The target was a PE family protein from Streptacidiphilus.

Target sequence: MSVGGPSILAVADALPLPSDLIELQRALHAARQAVEDYGNKVAAERRELFPGEDQWRERAVWPEDGPERAELTRLRAERDTFALQIRQHPVMQQALAEGCGKETQFALQKAGRENADGEA

Starting nanobody, numbered sequentially along the chain: QVQLVESGGGLVQAGGSLRLSCAASRSISSIEIMGWYRQAPGKQRELVADIFSDGKTKYADSVKGRFTIARDNAKNTAYLQMNSLKPEDTAVYYCNAVIDDGGNDLLWGQGTQVTVSS

In silico complex, binder last:
């Protein structure tokens, strides 16, 4: 880093995004969607099981050791794995060290949405 | 947008304890991971602890048994209890949150200094 160079610190641009990092962002997006979709599926099933207006607690509260909770936990763990890989990625760490972490994160989120063929 | 507000850093003698706090500036429906990194002078930022939305925790080997991370989901706040502190724990500690908020997926705090004197 050349602090004494001719430019006056107009260097808050995002770092270039390698394809493996963009793929991780797409995987995170898909994993987040999977968690949401499963939650909606279970909610719909519970409305059928507990249709009374006074059964709202039964609809909202899942059995703690039931298969639906276990599957949700599994899906969240998968999502979290992708999020951790992005956080630890060398480009993201370099961006923090260079002071352009926010710009690089924003560019990554944009690239993941724009390049999700048919998913965006 | 959402910001992380850190507190609790400072100077402490070896063997002492310190508790760090990190609160999100507003309530959000989905904080997926909260955690702590630290960076000593001349070193890369390293993971200290994560806590996940389901309460599961992970720790760096160097802090296992000494540090405890906890999370209050109602307050969107994470705590790091640091016991049996050693001079090698001296670092700037950064809070991190992974969120699903259309504009920001990864938030970092500004850091708080922890200094452990021998």
């Amino acid at each position: 880093m050349s602090v004494g160079g001719p430019s006056i610190l107009a260097v808050a641009d995002a770092l270039p995004l390698p394809s493996d990092l963009i793929e991780l962002q797409r995987a995170l997006h898909a994993a987040r969607q999977a968690v949401e979709d499963y939650g909606n599926k279970v909610a719909a099933e519970r409305r059928e099981l507990f249709p009374g207006e006074d059964q709202w607690r039964e609809r909202a509260v899942w059995p703690e050791d039931g298969p639906e909770r276990a599957e949700l936990t599994r899906l969240r763990a998968e999502r979290d794995t992708f999020a951790l890989q992005i956080r630890q990625h060398p480009v993201m760490q370099q961006a923090l060290a260079e002071g352009c972490g926010k710009e690089t994160q924003f560019a990554l989120q944009k690239a993941g949405r724009e390049n999700a063929d048919g998913e965006a | 947008q959402v910001q992380l507000v850190e507190s609790g850093g400072g100077l402490v003698q070896a063997g002492g304890s310190l508790r760090l706090s990190c609160a999100a500036s507003r309530s959000i429906s989905s904080i997926e991971i909260m955690g702590w990194y630290r960076q000593a002078p001349g070193k890369q930022r390293e993971l200290v602890a994560d806590i996940f939305s389901d309460g599961k925790t992970k720790y760096a080997d160097s802090v296992k048994g000494r540090f405890t991370i906890a999370r209050d989901n109602a307050k969107n706040t994470a705590y790091l209890q640091m016991n049996s502190l050693k001079p090698e724990d001296t670092a700037v500690y950064y809070c991190n949150a992974v969120i699903d908020d259309g504009g920001n997926d990864l938030l970092w705090g500004q850091g708080t200094q922890v200094t452990v004197s021998s």

Every statement about binding here was inferred from predicted structures, and neither structures nor outcomes were measured.

## Candidate 1: D50N and D100Y

The sequence containing D50N and D100Y was predicted to bind far more loosely than the starting design, which remained the current lead. The binder's Asp50, in CDR2, had formed a salt bridge with the target's Arg87, while Asp100, in CDR3, had rested against target Arg32. The variant could not be docked reliably, perhaps because both changes removed negative charge beside an arginine.

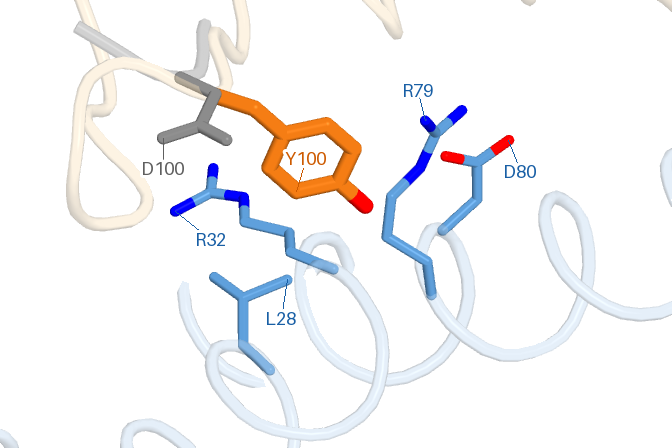
D100Y is overlaid on the earlier pose, with the old side chain gray, the new one orange and target Leu28, Arg32, Arg79 and Asp80 blue. In every panel, a dashed line is a polar contact in that particular model; the text counts only contacts that most of the models share.

## Candidate 2: I99Q and D105Y

Making I99Q and D105Y in CDR3 sent predicted binding sharply down, and both were dropped. The backbone of binder Ile99 had hydrogen-bonded to target Arg32. Binder Asp105 had paired with that arginine's charge and hydrogen-bonded to the target's Gln25 and Gln109. No trustworthy complex emerged, so the cause stayed unclear.

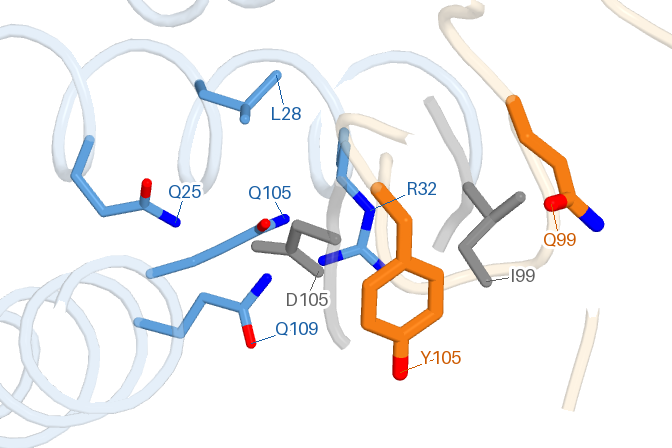
D105Y and I99Q are shown with target Gln25, Arg32 and Gln109.

## Candidate 3: E32W and D105T

As a result of E32W and D105T, predicted affinity increased, and this variant became the current lead. In CDR1, Glu32 had formed salt bridges with target Arg32 and Arg79 but sat near the like-charged Asp80. Tryptophan instead lay across the target's Leu28, Arg32, Arg79 and Ala83. Binder Thr105 only grazed target Gln105 and Gln109, and Ile99 lost its backbone bond. However, binder Asp100 took up a salt bridge to Arg32, and Asn104 settled against target Leu28. Added nonpolar contact plausibly outweighed the lost polar links.

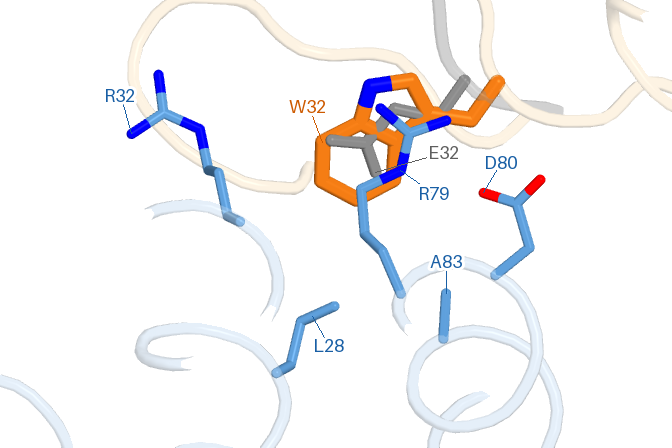
E32W is shown with target Leu28, Arg32, Arg79, Asp80 and Ala83.

## Candidate 4: F52W and D54L

Judged against the current lead, the F52W and D54L variant had a looser predicted hold and was set aside. In CDR2, Trp52 kept phenylalanine's contacts with target Asp80 and Leu84 and added a hydrogen bond to Asp80. Leu54 lost aspartate's faint touch on target Thr73. Although the binder's Gly103 gained a backbone bond to target Gln109, its Trp32 left Leu28 and its Asp100 stopped lying against Arg32, suggesting that the fit had suffered elsewhere.

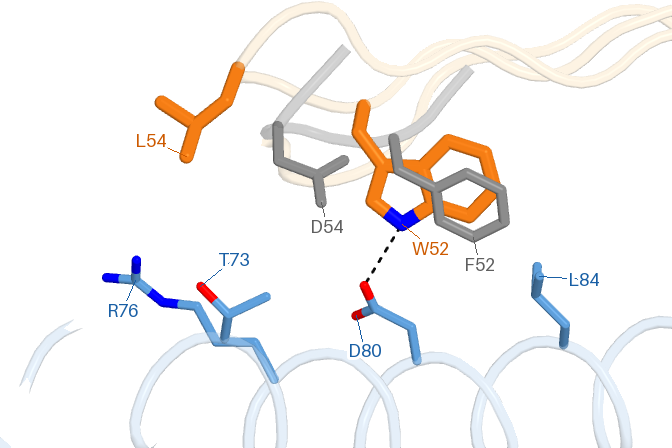
F52W and D54L are shown with target Thr73, Arg76, Asp80 and Leu84.

## Candidate 5: G103R and N104F

Benchmarked against the current lead, the G103R and N104F variant ranked lower for predicted binding and was not kept. In CDR3, Arg103 made a backbone bond to target Gln109, where glycine had only brushed Arg32. Phe104 gave up asparagine's hydrogen bond to target Gln25 but reached beyond Leu28 to Ala83 and Ile86. Binder Asp100 gained a salt bridge to target Arg79 while losing packing against Arg32, and binder Ile33 slipped off target Asp80. The added bulk may have displaced these neighbors.

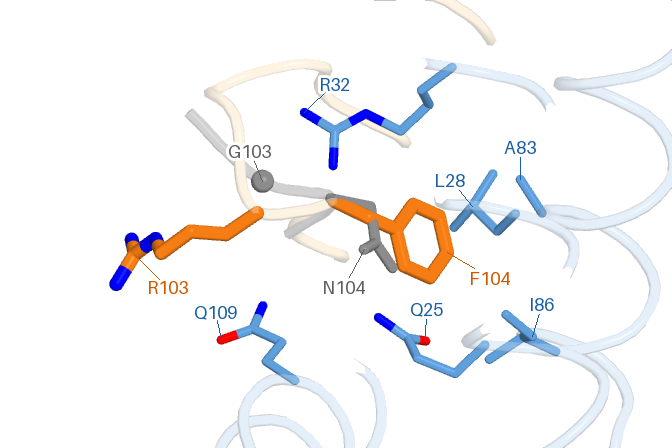
N104F and G103R are shown with target Leu28, Ala83, Ile86 and Gln109.

## Candidate 6: G103Q and N104T

Predicted affinity after G103Q and N104T stood above that of the current lead, and both changes were carried forward. Gln103 supplied a side chain to rest against target Gln109, which glycine could not do. Thr104 lost the hydrogen bond to target Gln25 but kept its contact with Leu28 and its backbone bond to Gln109. The new packing was a possible source of the gain, though neither change was tested alone.

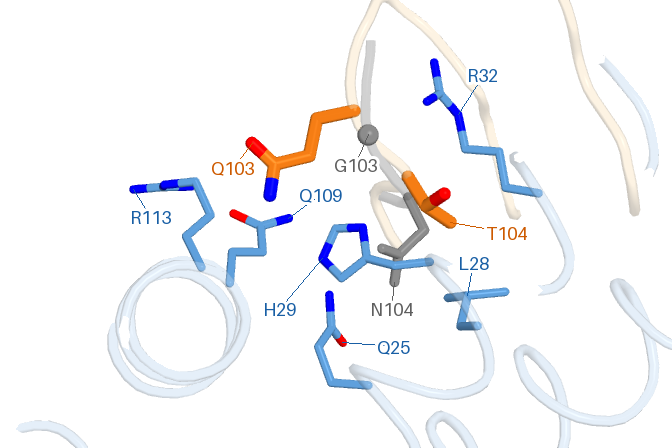
N104T and G103Q are shown with target Gln25, Leu28 and Gln109.

## Candidate 7: D50W and F52Y

The sequence containing D50W and F52Y was expected to bind much more loosely, so the current lead stood. Binder Asp50 had countered the charge of target Arg87, and Phe52 had covered target Asp80 and Leu84. The variant found no dependable placement. A bulky, neutral indole could not reproduce the salt bridge, although tyrosine's added hydroxyl may also have interfered.

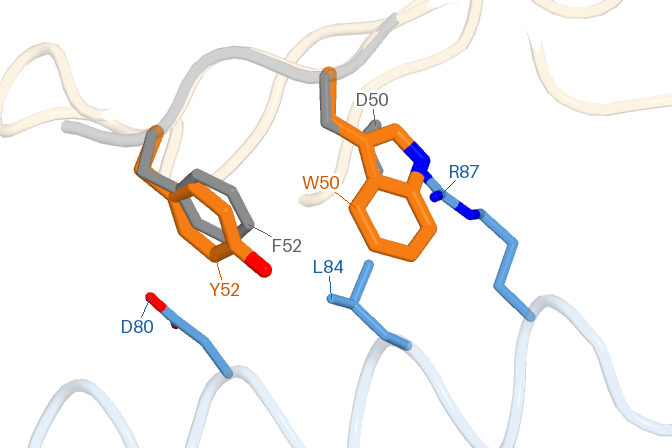
D50W and F52Y are overlaid on the earlier pose beside target Asp80, Leu84 and Arg87.

## Candidate 8: W32D and F52N

With W32D and F52N in the binder, computed binding fell steeply, and the pair was discarded. Trp32 had lain over the target's Leu28, Arg32 and Arg79, and Phe52 over its Asp80 and Leu84. No convincing complex was obtained. Short polar side chains probably could not cover the surface that the rings had buried.

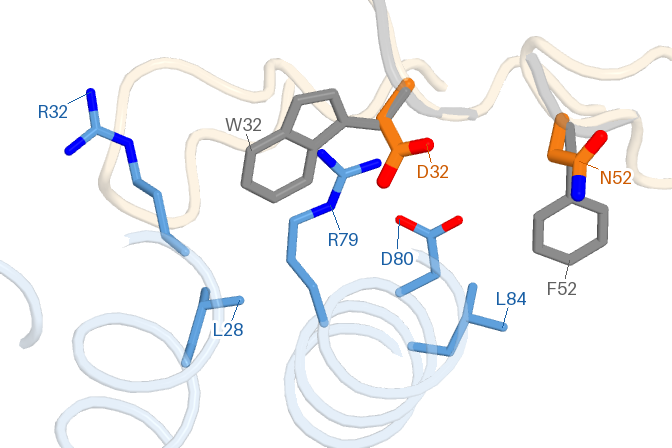
W32D and F52N are overlaid on the earlier pose beside target Leu28, Arg32, Arg79, Asp80 and Leu84.

## Candidate 9: Q103G and L106Q

Following Q103G and L106Q, predicted affinity decreased greatly, leaving the current lead in place. Binder Gln103 had leaned on target Gln109. Leu106, also in CDR3, had nestled against target Arg87 and Gln105, with a backbone bond to the latter. The binding mode became uncertain, possibly because one packing side chain disappeared while the other turned polar.

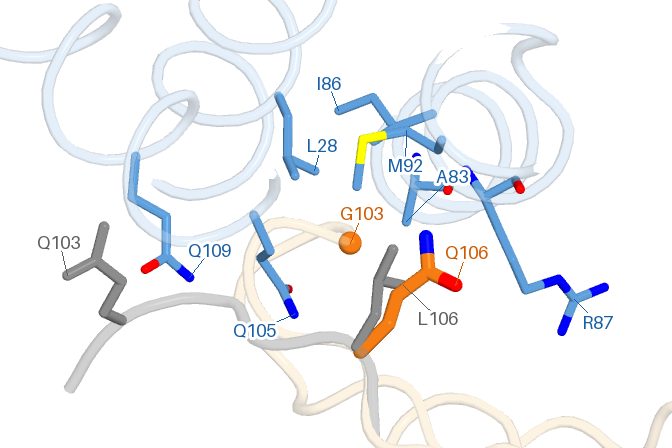
L106Q and Q103G are overlaid on the earlier pose beside target Arg87, Gln105 and Gln109.

## Candidate 10: I33F and T105W

Compared with the current lead, the I33F and T105W variant had a looser modelled grip and was not adopted. In CDR1, Phe33 added target Ala83 to isoleucine's contacts with Asp80 and Leu84, and binder Trp32 reached Ala83 too. Trp105 pressed against the target's Gln105, Phe106 and Gln109, where threonine had made little contact. Binder Leu106 lost its packing against target Gln105, but otherwise the contacts did not explain the decline.

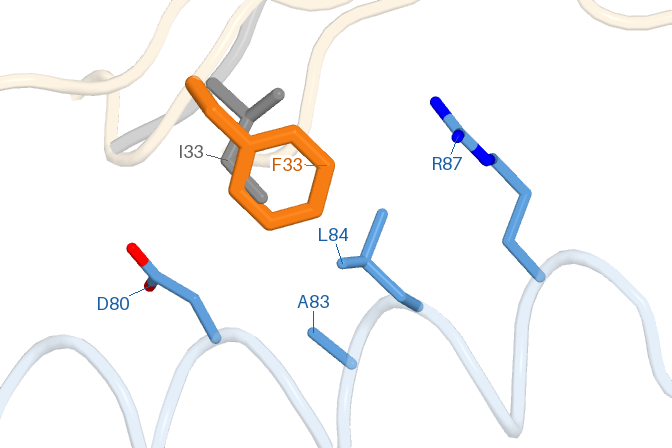
I33F is shown with target Asp80, Ala83, Leu84 and Arg87.

## Candidate 11: Q103E and L106G

The Q103E and L106G variant ranked below the current lead for predicted binding and went no further. Binder Glu103 traded packing against target Gln109 for a salt bridge with Arg113. Gly106 preserved the backbone bond to target Gln105 but had no side chain to lay against that residue or Arg87. The new charge pair apparently failed to repay the lost packing.

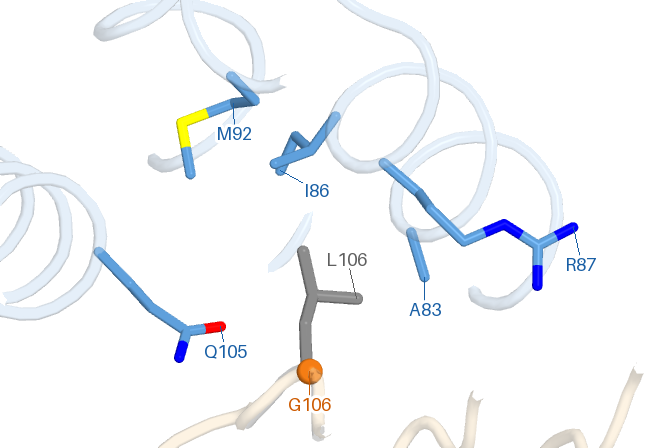
L106G is shown with target Ile86, Arg87 and Gln105.

## Candidate 12: W32E and T104I

After W32E and T104I, computed affinity stood above that of the current lead, which this variant replaced. The binder's restored Glu32 gave up tryptophan's contacts with target Leu28 and Arg32, stayed against Arg79, and formed salt bridges with Arg76 and Arg79. Ile104 kept the backbone bond to target Gln109 and extended from Leu28 onto Arg32 and Arg79. Binder Thr105 also gained a hydrogen bond to Gln109.

The changes appeared complementary. Arginine offers a hydrocarbon stem as well as a charged tip, and isoleucine covered the patch that tryptophan had vacated while glutamate addressed the charges.

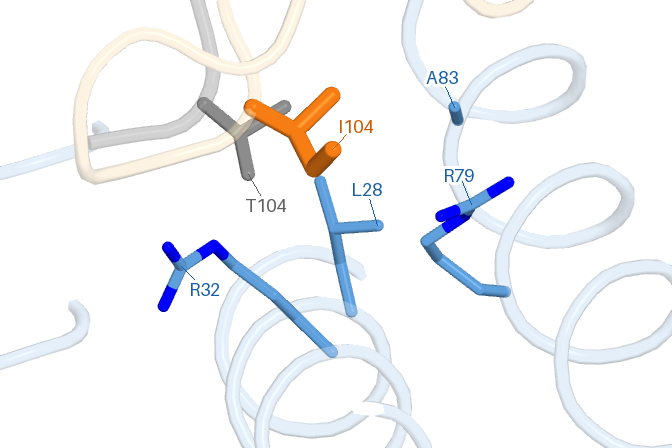
T104I is shown with target Leu28, Arg32, Arg79 and Ala83.

## Candidate 13: I104M and L106I

The sequence containing I104M and L106I was predicted to bind about as tightly as the current lead, which was retained. Binder Met104 covered the same target residues, Leu28, Arg32 and Arg79, though without the backbone bond to Gln109. Ile106 stayed against target Arg87 and kept its backbone bond to Gln105, while shifting its other packing from Gln105 to Ile86. Aliphatic side chains of similar size seemed acceptable at both positions.

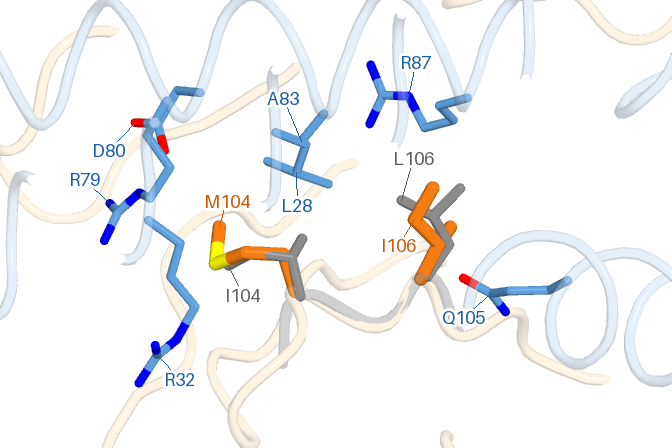
I104M and L106I are shown with target Leu28, Arg32, Arg79, Arg87 and Gln105.

## Candidate 14: E32D and Q103G

Introducing E32D and Q103G drove predicted binding far down, and neither was kept. Binder Asp32, one methylene shorter than glutamate, retained the salt bridge to target Arg79 but no longer packed against it or reached Arg76. It also lay near the target's negative Asp80. Gly103 merely skimmed target Arg32, abandoning Gln109, and binder Thr105 lost its hydrogen bond there. Both poorer charge placement and the loosened CDR3 contacts may have contributed.

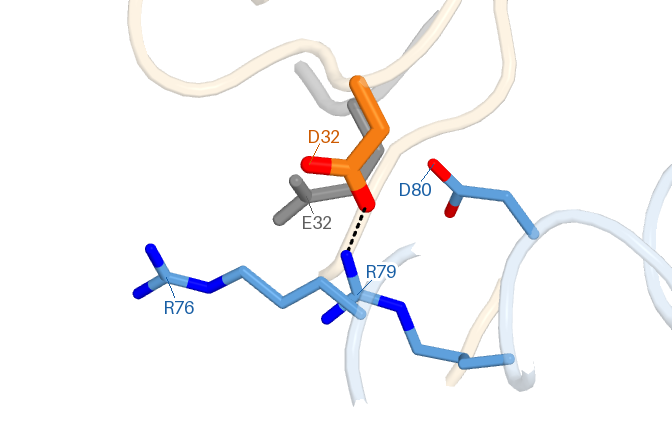
E32D is shown with target Arg76, Arg79 and Asp80.

## Candidate 15: I104N and L106Q

As a result of I104N and L106Q, expected affinity decreased steeply, and the current lead was unchanged. Binder Ile104 had covered target Leu28, Arg32 and Arg79, and Leu106 had met target Arg87 and Gln105. With amides at both positions, no credible pose was found. Asn104 had been tolerated in earlier designs, so Gln106 or the combined loss of nonpolar surface was the likelier cause.

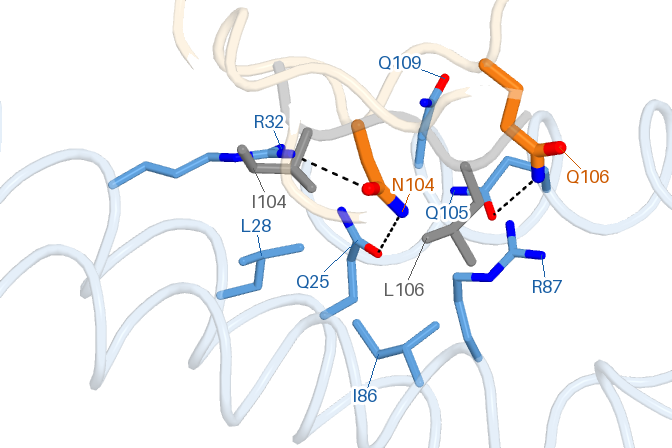
I104N and L106Q are shown with target Leu28, Arg32, Arg87 and Gln105.

## Candidate 16: Q103G and I104V

Judged against the current lead, the Q103G and I104V variant's predicted hold was far looser, and it was rejected. Binder Gly103 again left target Gln109 and only grazed Arg32. Val104 kept Leu28, Arg32 and the backbone bond to Gln109 but fell short of target Arg79. Binder Gly102 also lost its backbone bond to Arg32. Every return to Gly103 had now accompanied a large decline, suggesting that glutamine helped seat the loop, although a second change was always present.

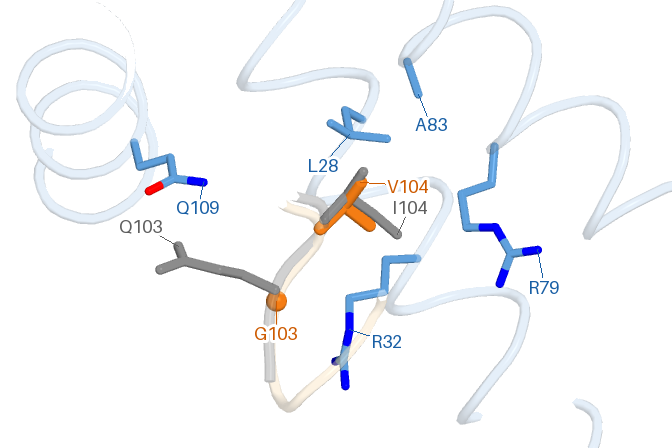
I104V and Q103G are shown with target Leu28, Arg32, Arg79 and Gln109.

## Candidate 17: D50H and D100K

Set beside the current lead, the D50H and D100K variant ranked far lower for computed binding and was discarded. The binder's Asp50 and Asp100 had formed salt bridges with target Arg87 and Arg32, respectively. The variant could not be placed with confidence. Histidine offered no negative charge, and lysine would be expected to repel the arginine that aspartate had attracted.

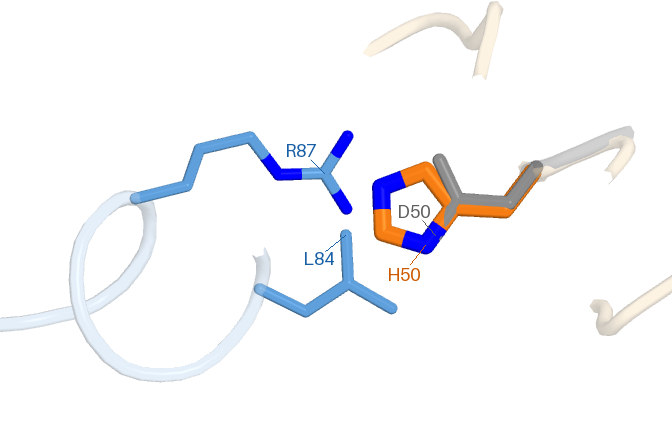
D50H is overlaid on the earlier pose beside target Leu84 and Arg87.

## Candidate 18: I104F and T105K

Predicted affinity after I104F and T105K stood far below that of the current lead, so neither was carried forward. Binder Phe104 kept isoleucine's contacts and added target Ala83. Lys105, however, lost threonine's hydrogen bond to target Gln109 and only brushed that residue and target Gln105. Binder Gln103 also came away from Gln109. The larger ring or the long, positive lysine may have unsettled this part of CDR3.

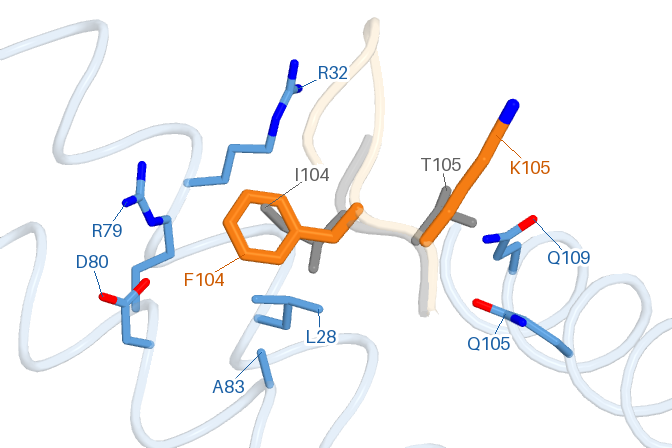
I104F and T105K are shown with target Leu28, Ala83, Gln105 and Gln109.

## Candidate 19: S53A and G102T

The sequence containing S53A and G102T was predicted to bind far more loosely than the current lead and was not kept. In CDR2, Ser53 had hydrogen-bonded to target Arg76, and in CDR3 the backbone of Gly102 had bonded to target Arg32. No reliable complex resulted. Alanine lacked the hydroxyl, and threonine may have disfavored a loop shape open to glycine.

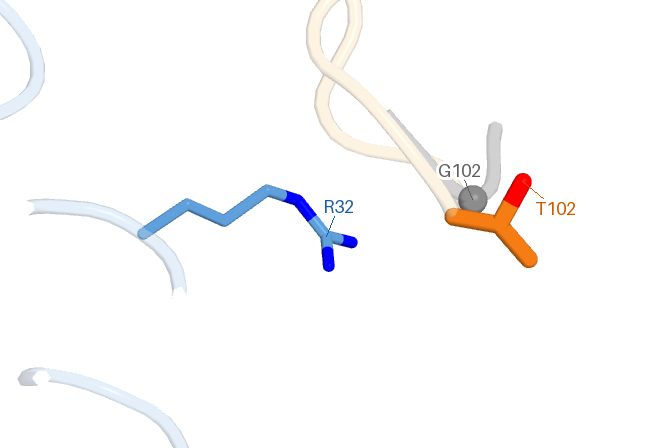
G102T is shown with target Arg32.

## The final design and the target's preferences

Candidate 12 was the best design overall, with a confidently modelled interface and far better predicted binding than the start. Its net changes were G103Q, N104I and D105T, position 32 having returned to glutamate.

Final sequence: QVQLVESGGGLVQAGGSLRLSCAASRSISSIEIMGWYRQAPGKQRELVADIFSDGKTKYADSVKGRFTIARDNAKNTAYLQMNSLKPEDTAVYYCNAVIDDGQITLLWGQGTQVTVSS

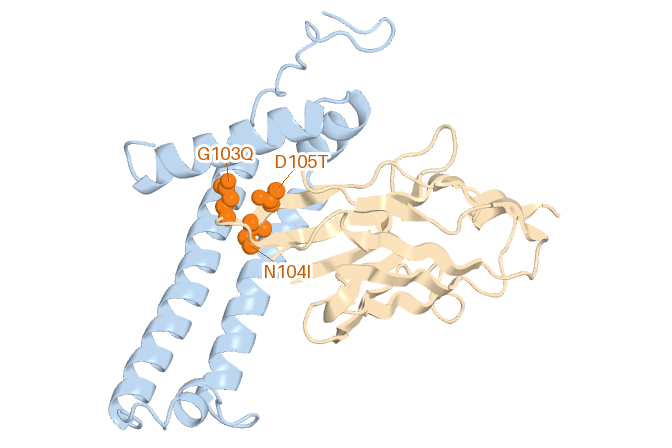
The whole final complex is shown with the target pale blue, the binder pale orange and the side chains that differ from the start as orange spheres.

The predictions favored acidic side chains placed to meet the arginines on the target's helices: binder Glu32 at Arg76 and Arg79, Asp50 at Arg87, and Asp100 at Arg32. The binder's Ser53, Asn96 and Gly102 backbone added hydrogen bonds to Arg76, Arg87 and Arg32, respectively. Tryptophan also served at binder position 32 before Ile104 covered the same patch.

They also favored moderately sized nonpolar side chains: isoleucine or methionine at binder position 104, over target Leu28 and the arginine stems, and leucine or isoleucine at 106, against Arg87. Binder Ile33 and Phe52 covered target Asp80 and Leu84, while framework Tyr37, Arg45 and Trp108 supported the contact around target Arg87 and Leu96. Beside target Gln109, the preference was for neutral polar residues, the binder's Gln103 and Thr105.

Predicted binding suffered in variants that removed the binder's Asp50 or Asp100, put aspartate at 32, returned 103 to glycine, or made 106 polar or glycine. Extra aromatic bulk at 33, 52, 104 or 105 also fared poorly, even when it added contacts. Because every change was tested in a pair, these preferences remained inferences about individual positions.